The surface covered by the binder was made up of β-strands and their adjoining loops, with a helix at one edge. It belonged to a HypC/HybG/HupF family hydrogenase formation chaperone from Mycobacterium sp., and the binder was a 125-residue nanobody (VHH). All structures and effects reported here were predicted by a structural model and, although plausible, were not verified by experiment.

Target sequence: MCLGIPGQVVRMLDGYNDQVALVDVVGEHRKVNVGMLPEETFAPGDWVIIHMGFVVEKTDKAGAEEAMAGLKLMGSGGGEPEGIN

Starting nanobody: QVQLVETGGGLVQAGGSLRLSCAASGRAISEFLVAWFRQAPGTEREFVALINPEGFTLYADSVKGRFVISRDNDKNMAYLQMNSLKSEDTAIYYCGAVGENPFFDFDDLDSYDYWGQGTQVTVSS

The predicted pose of the binder on its target:
């Protein structure tokens, strides 16, 4: 079972054929590949769902909050997350 | 529980080609994101290329257009085809793999769960 981690775009990075963004993930900046969504653009403040270093979905604040809630359930070890994995 | 073994290194002339292989055992390589890193003497291990389970790739700027990463899930192998080799490509090349890591960062060595022992590539002029 794989859950996406939410993040908020800080900026696109130079290099890597313009395929890498800097994304704020729970207060830490991480380099994330956006190449799986070639039709999308990414700007500061955009919300994304990340799986294994790749953006798999653009979302909004509500979707990011839902993804974060799922991660907290997994991190707490309290049971299965509500909703989809 | 997963072992990675690199092969295919050696001595090659500048401008030549070489294919590195990364053989996985213990679990199916299809479960993993696989990356190649390299380390030249006196430097830190640096990112070269990666391929995720869906087949998407990322290359370091220094190798883009010259190197091609691929995988063969049936043979439980990943490959790095290195073309137009330059002396600055001389290094020990390592394959690394990671299954699930929600906090994965592609050029952070600590993001990877498994590493091979490395294979030497030496490019002579």
């Amino acid at each position: 079972m794989c859950l996406g981690i939410p993040g908020q775009v800080v900026r696109m990075l130079d290099g890597y054929n313009d395929q890498v963004a800097l994304v704020d993930v729970v207060g830490e900046h991480r380099k994330v590949n956006v190449g799986m969504l070639p039709e999308e653009t990414f700007a500061p403040g955009d919300w994304v769902i990340i799986h294994m270093g790749f953006v798999v979905e653009k979302t909004d604040k509500a979707g990011a909050e839902e993804a974060m809630a799922g991660l907290k359930l997994m991190g707490s070890g309290g049971g299965e997350p509500e909703g989809i994995n | 529980q997963v072992q990675l073994v690199e092969t295919g290194g050696g001595l090659v002339q500048a401008g030549g080609s070489l294919r590195l292989s990364c053989a996985a055992s213990g679990r199916a390589i299809s479960e993993f994101l696989v990356a190649w890193f390299r380390q030249a003497p006196g430097t830190e291990r640096e990112f070269v290329a990666l391929i995720n389970p869906e087949g998407f790739t990322l290359y370091a700027d220094s190798v883009k257009g010259r190197f091609v990463i691929s995988r063969d899930n049936d043979k439980n192998m990943a490959y790095l085809q290195m073309n137009s080799l330059k002396s600055e490509d001389t290094a020990i090349y390592y394959c690394g793999a990671v299954g699930e890591n929600p906090f994965f960062d592609f050029d952070d060595l600590d993001s990877y769960d498994y590493w091979g022992q490395g294979t030497q590539v030496t490019v002579s002029s």

Residues were numbered sequentially along each chain, not by an antibody scheme. Every change was made in the nanobody, and each mutant was built on and compared with the current lead, initially the starting design.

The first mutant carried L33K in CDR1, where the leucine had only grazed target M52 and F54. It was predicted to be a far looser binder than the current lead and was discarded. The model could not place it reliably on the target. A charged amine was probably poorly accommodated beside these nonpolar side chains, although the leucine may also have supported the binder's own loops.

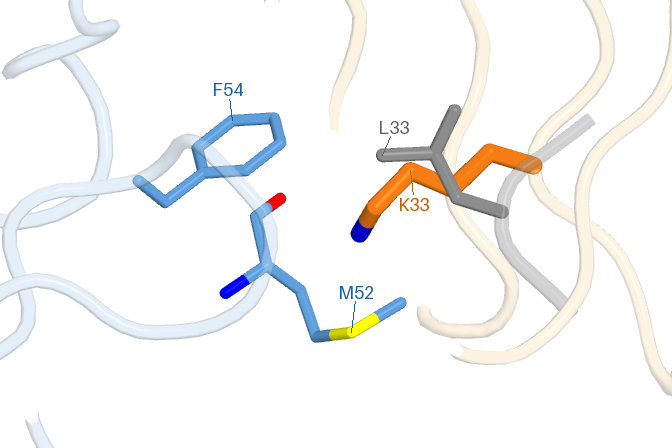
L33K is shown with target M52 and F54, with the old side chain gray, the new one orange and target residues blue. Dashes in these pictures mark polar contacts in a single prediction; only those that persist from model to model count as bonds in the text.

F103Y added a hydroxyl to a CDR3 ring that lay against target R30, to which the residue's backbone was also hydrogen-bonded. The mutant showed unchanged predicted binding and was not kept. The tyrosine preserved both interactions and reached target V25, while binder D105 gained a hydrogen bond to the target K31 backbone. The hydroxyl appeared to be tolerated without being useful.

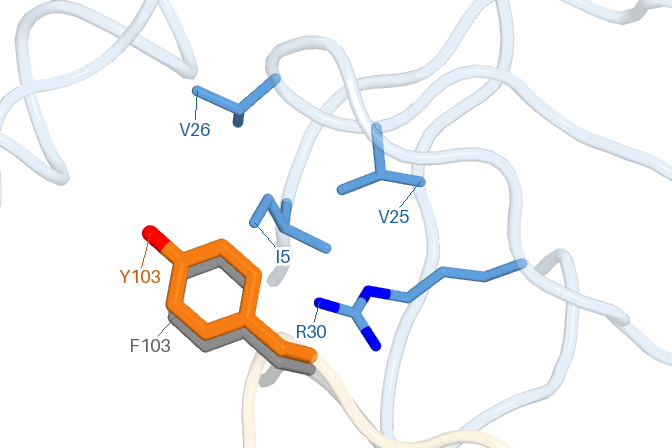
F103Y is shown with target I5, V25, V26 and R30.

L58I, E100D and F103W were made together. In CDR2, L58 had rested on target Y16 and V20; in CDR3, E100 had skimmed target C2 and M52, and F103 had met R30. Set against the current lead, the mutant's computed binding was far inferior, and it was dropped. W103 spread over target I5, V25, V26 and L71, and D100 hydrogen-bonded to H51, but I58 shifted to N33 and F54. Binder D61 and F106 also lost their hold on target Y16. Disengagement from that tyrosine may have outweighed the new contacts, though no single change could be blamed.

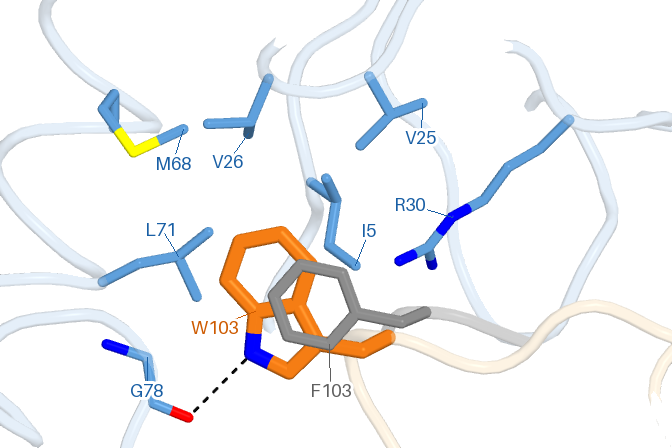
F103W is shown with target I5, V25, V26, R30, M68, L71 and G78.

E100D was then made alone, shortening the acid that had skimmed target C2 and M52. This mutant was predicted to outbind the current lead and replaced it. The aspartate had no persistent target contact, so the benefit was probably indirect, perhaps through the shape of CDR3. Binder P53 gained contact with target M52, F103 with V26 and D105 with R30, while V98 left M52 and F103 no longer leaned on R30. The preceding loss therefore more likely involved L58I or F103W.

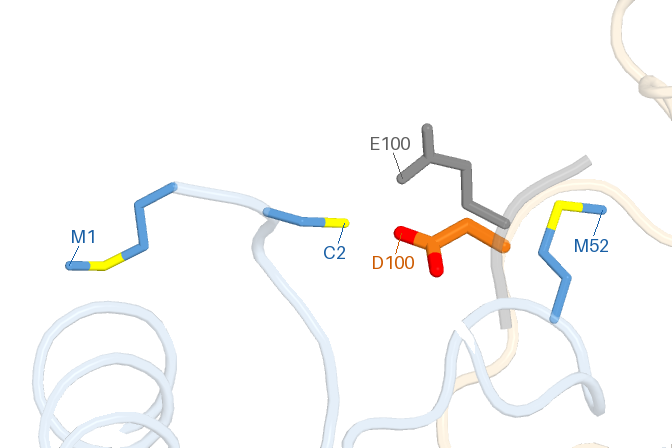
E100D is shown with target M1, C2 and M52.

F56Y, G99A and D105E came next. In CDR2, F56 had covered target M36 and F54, while in CDR3, G99 had lightly touched M52. D105 had lain against target R30 and K31, forming a salt bridge with the former and a hydrogen bond to the backbone of the latter. The resulting binder was modelled as tighter, and all three changes were carried forward. Y56 extended to target G35, A99 remained marginal, and E105 kept both polar bonds. Binder V98 and F103 recovered their contacts with target M52 and R30, whereas P53 left M52 and D108 lost a salt bridge to R30. Better overall packing was a possible cause, but the individual contributions were unresolved.

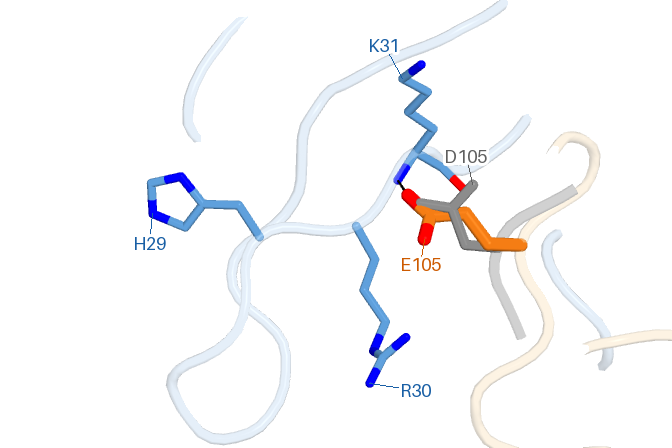
D105E is shown with target H29, R30 and K31.

Another mutant combined L58M, A99R and D107E. L58 had sat on target Y16 and V20, A99 at the fringe of M52, and D107 of CDR3 in a salt bridge with K31. It showed greatly reduced predicted binding and was rejected. E107 kept that bridge and hydrogen-bonded to target Y16, but M58 only brushed Y16, V20 and N33. R99 gained no firm contact, and binder E105 lost its bridge to target R30. Looser packing at position 58 or poor accommodation of the arginine could have been responsible.

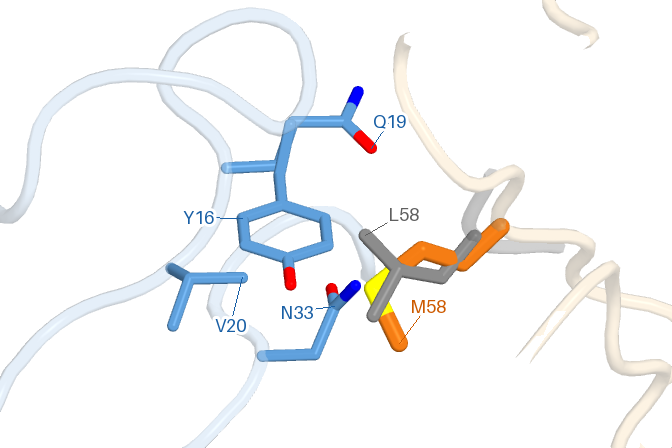
L58M is shown with target Y16, Q19, V20 and N33.

N52G, F106Y and D107E altered a CDR2 asparagine lying against target F54, a CDR3 ring contacting Y16, V20 and K31, and the acid paired with K31. Predicted binding was far inferior to that of the current lead, which was retained. No dependable binding arrangement emerged. Glycine may have removed support for target F54, or the hydroxyl may have crowded the site around V20, but the changes could not be separated.

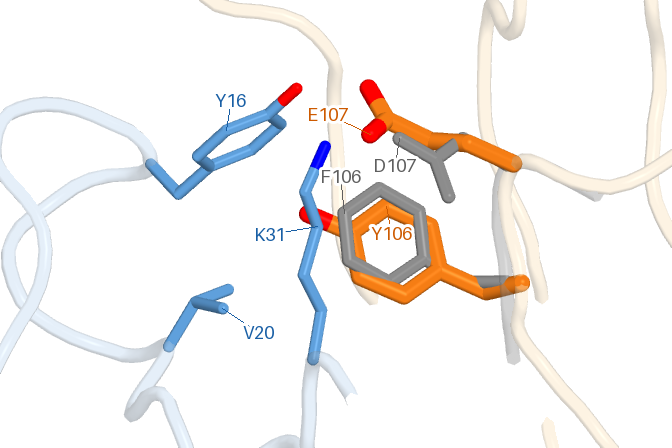
F106Y and D107E are shown with target Y16, V20 and K31, with the mutant laid onto the earlier design's pose.

E105W replaced the CDR3 acid that paired with target R30 and hydrogen-bonded to the K31 backbone. The mutant was predicted to underperform the current lead and was set aside. The indole contacted target I5, V25, R30, V32 and I50, and binder F104 gained a backbone hydrogen bond with target G53. However, both polar bonds at position 105 disappeared, and binder F103 lost its interactions with target V25 and R30. The bulky ring seemed to gain nonpolar contact at the expense of its neighbour and of the hydrogen bonds along this edge.

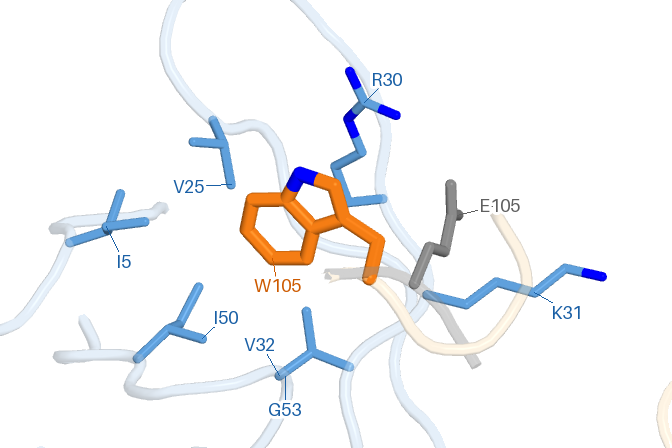
E105W is shown with target I5, V25, R30, K31, V32, I50 and G53.

P53R changed a CDR2 proline that had no lasting contact with the target. The resulting binder was computed to be about as tight as the current lead and was not adopted. The arginine also stayed clear of the target, which probably explained the tolerance. Binder E105 lost its salt bridge to target R30, suggesting that this bridge alone was not decisive.

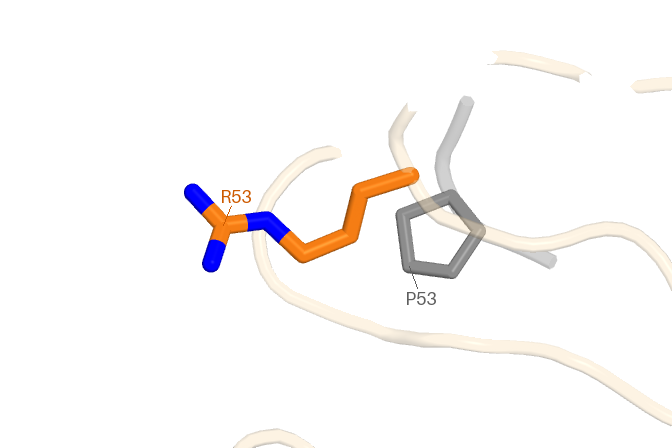
P53R is shown, with no target residue close enough to be drawn.

P53R was also combined with E54D and F103Y. Binder P53 had been off the interface, E54 of CDR2 had touched target M36, and F103 had contacted I5, V25, V26 and R30, with a backbone hydrogen bond to R30. The mutant showed essentially unchanged predicted binding, and the current lead stayed. R53 remained unengaged, D54 drew back from target M36, and Y103 kept only its packing against R30. The lost contacts apparently contributed little.

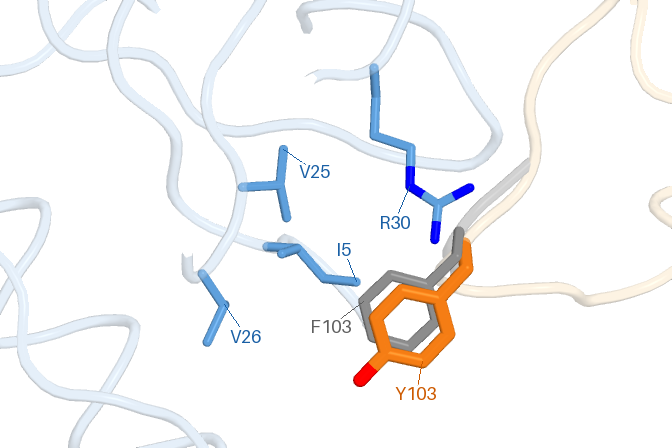
F103Y is shown with target I5, V25, V26 and R30.

E54L, P102L and F103Y formed the next mutant. E54 had touched target M36, P102 of CDR3 had met I5, and F103 had spanned I5, V25, V26 and R30. Its modelled binding was superior, and it became the current lead. L102 reached from target I5 to the helix residue L71, and Y103 contacted I5, V25 and R30 without the backbone hydrogen bond. L54 only grazed target M36, and binder Y56 left G35. Because F103Y had been neutral earlier, the added nonpolar contact of L102 was an attractive explanation, but it was never isolated from the other changes.

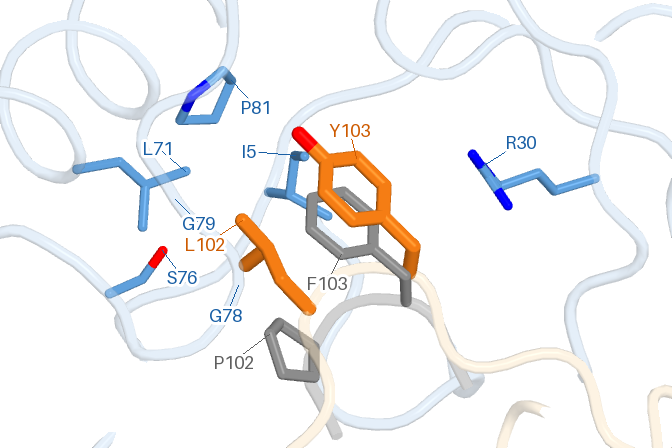
F103Y and P102L are shown with target I5, R30, L71, S76, G78, G79 and P81.

L50K put a charge in place of a CDR2 leucine that lay against target F54. The mutant was predicted to fall far short of the current lead and was discarded. Its position on the target could not be established with confidence. As with L33K, the likely cost was burying an amine beside an aromatic ring with no acidic partner.

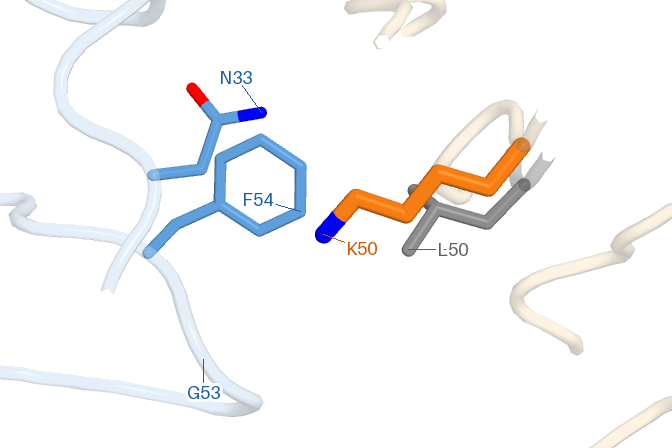
L50K is shown with target N33, G53 and F54.

F104Q, F106V and D107Y were introduced together in CDR3. F104 had covered target M52 and G53, F106 had contacted Y16, V20 and K31, and D107 had paired with K31. The resulting binder was predicted to be much looser and was not kept. The model found no reliable placement for it. Removing two aromatic rings and an acid probably stripped away too much of the loop's grip, although the share of each was unknown.

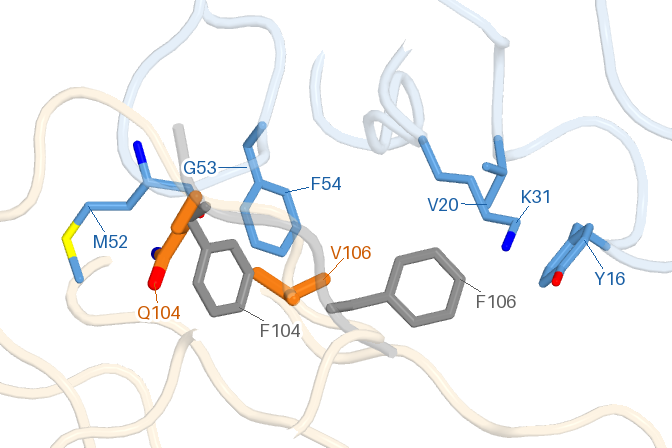
F104Q and F106V are shown with target Y16, V20, K31, M52, G53 and F54.

Y56Q replaced the CDR2 ring lying over target M36 and F54. The mutant showed no appreciable change in computed binding, and the tyrosine was retained. Glutamine maintained both contacts and hydrogen-bonded to the target G35 backbone. An aromatic ring thus appeared unnecessary here, perhaps because the hydrogen bond compensated for the smaller surface.

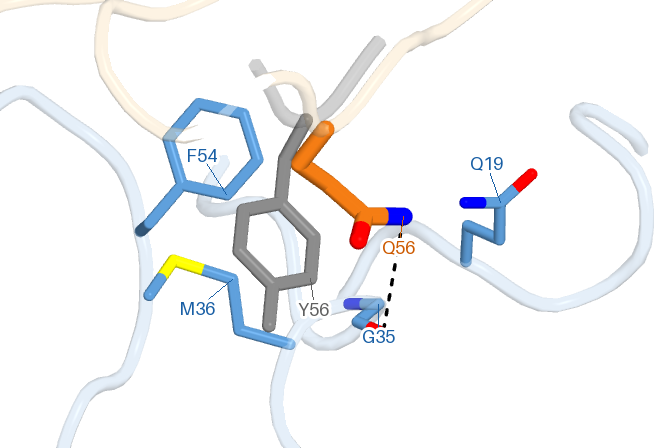
Y56Q is shown with target Q19, G35, M36 and F54.

L58P changed only the leucine resting on target Y16 and V20. Against the current lead, its predicted binding was far inferior, and it was rejected. The proline contacted target F54 instead. Binder D61, in the framework, lost its contact with target G15 and its hydrogen bond to the Y16 backbone, and L102 left I5. New interactions of binder L54 with target M36, and of Y56 with Q19 and G35, did not compensate. Proline may have distorted the backbone, but isoleucine and methionine had also fitted Y16 and V20 poorly, pointing to a preference for the shape of leucine.

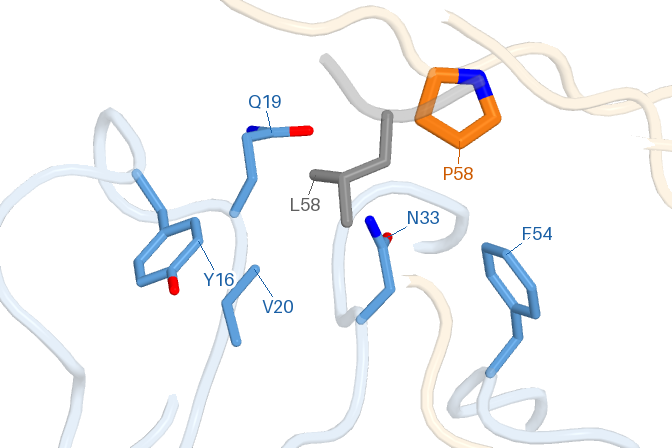
L58P is shown with target Y16, Q19, V20, N33 and F54.

Y103L removed the CDR3 ring that contacted target I5, V25 and R30. The mutant was predicted to match the current lead and did not replace it. Leucine gave up I5 and V25 but stayed against R30 and restored the backbone hydrogen bond to it. Contact with R30, shared by phenylalanine, tyrosine and leucine, seemed sufficient at this position.

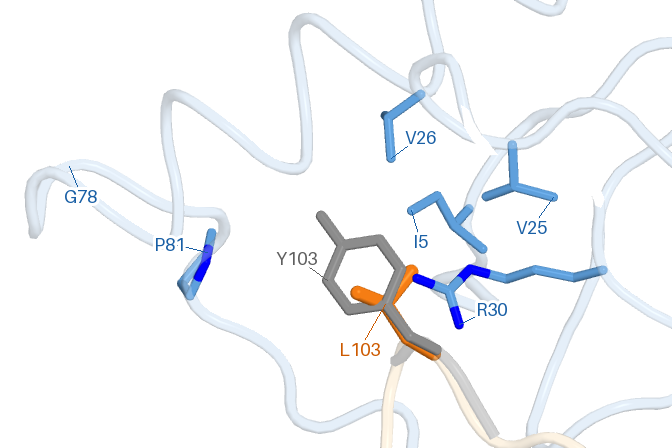
Y103L is shown with target I5, V25, V26, R30, G78 and P81.

The best design overall carried E54L, F56Y, G99A, E100D, P102L, F103Y and D105E. It was predicted to bind far better than the starting nanobody, with a confidently modelled interface.

Final nanobody: QVQLVETGGGLVQAGGSLRLSCAASGRAISEFLVAWFRQAPGTEREFVALINPLGYTLYADSVKGRFVISRDNDKNMAYLQMNSLKSEDTAIYYCGAVADNLYFEFDDLDSYDYWGQGTQVTVSS

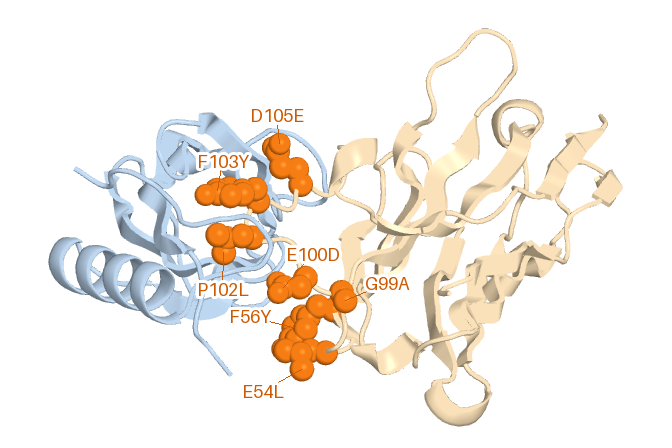
The whole final complex is shown with the target pale blue, the binder pale orange and the side chains that differ from the start as orange spheres.

Overall, the predictions favored nonpolar packing on two target patches. Around target M52, G53 and F54, they favored leucine at binder positions 33 and 50, with N52, V98 and F104 retained. On target Y16 and V20, they favored leucine at 58 and phenylalanine at 106, flanked by the hydrogen bond from binder D61. Acids at binder 105 and 107 complemented target R30 and K31, the shorter acid was preferred at 100, and leucine at 102 plausibly helped by reaching target I5 and L71. The support for positions 52, 102, 104, 106 and 107 came only from combined changes, and that for 61 and 98 from contacts alone. Binder positions 53, 56 and 103 were more permissive. The predictions disfavored lysine beside target F54, replacement of binder L58, tryptophan at 105, and new contacts gained at the expense of the hold on target Y16.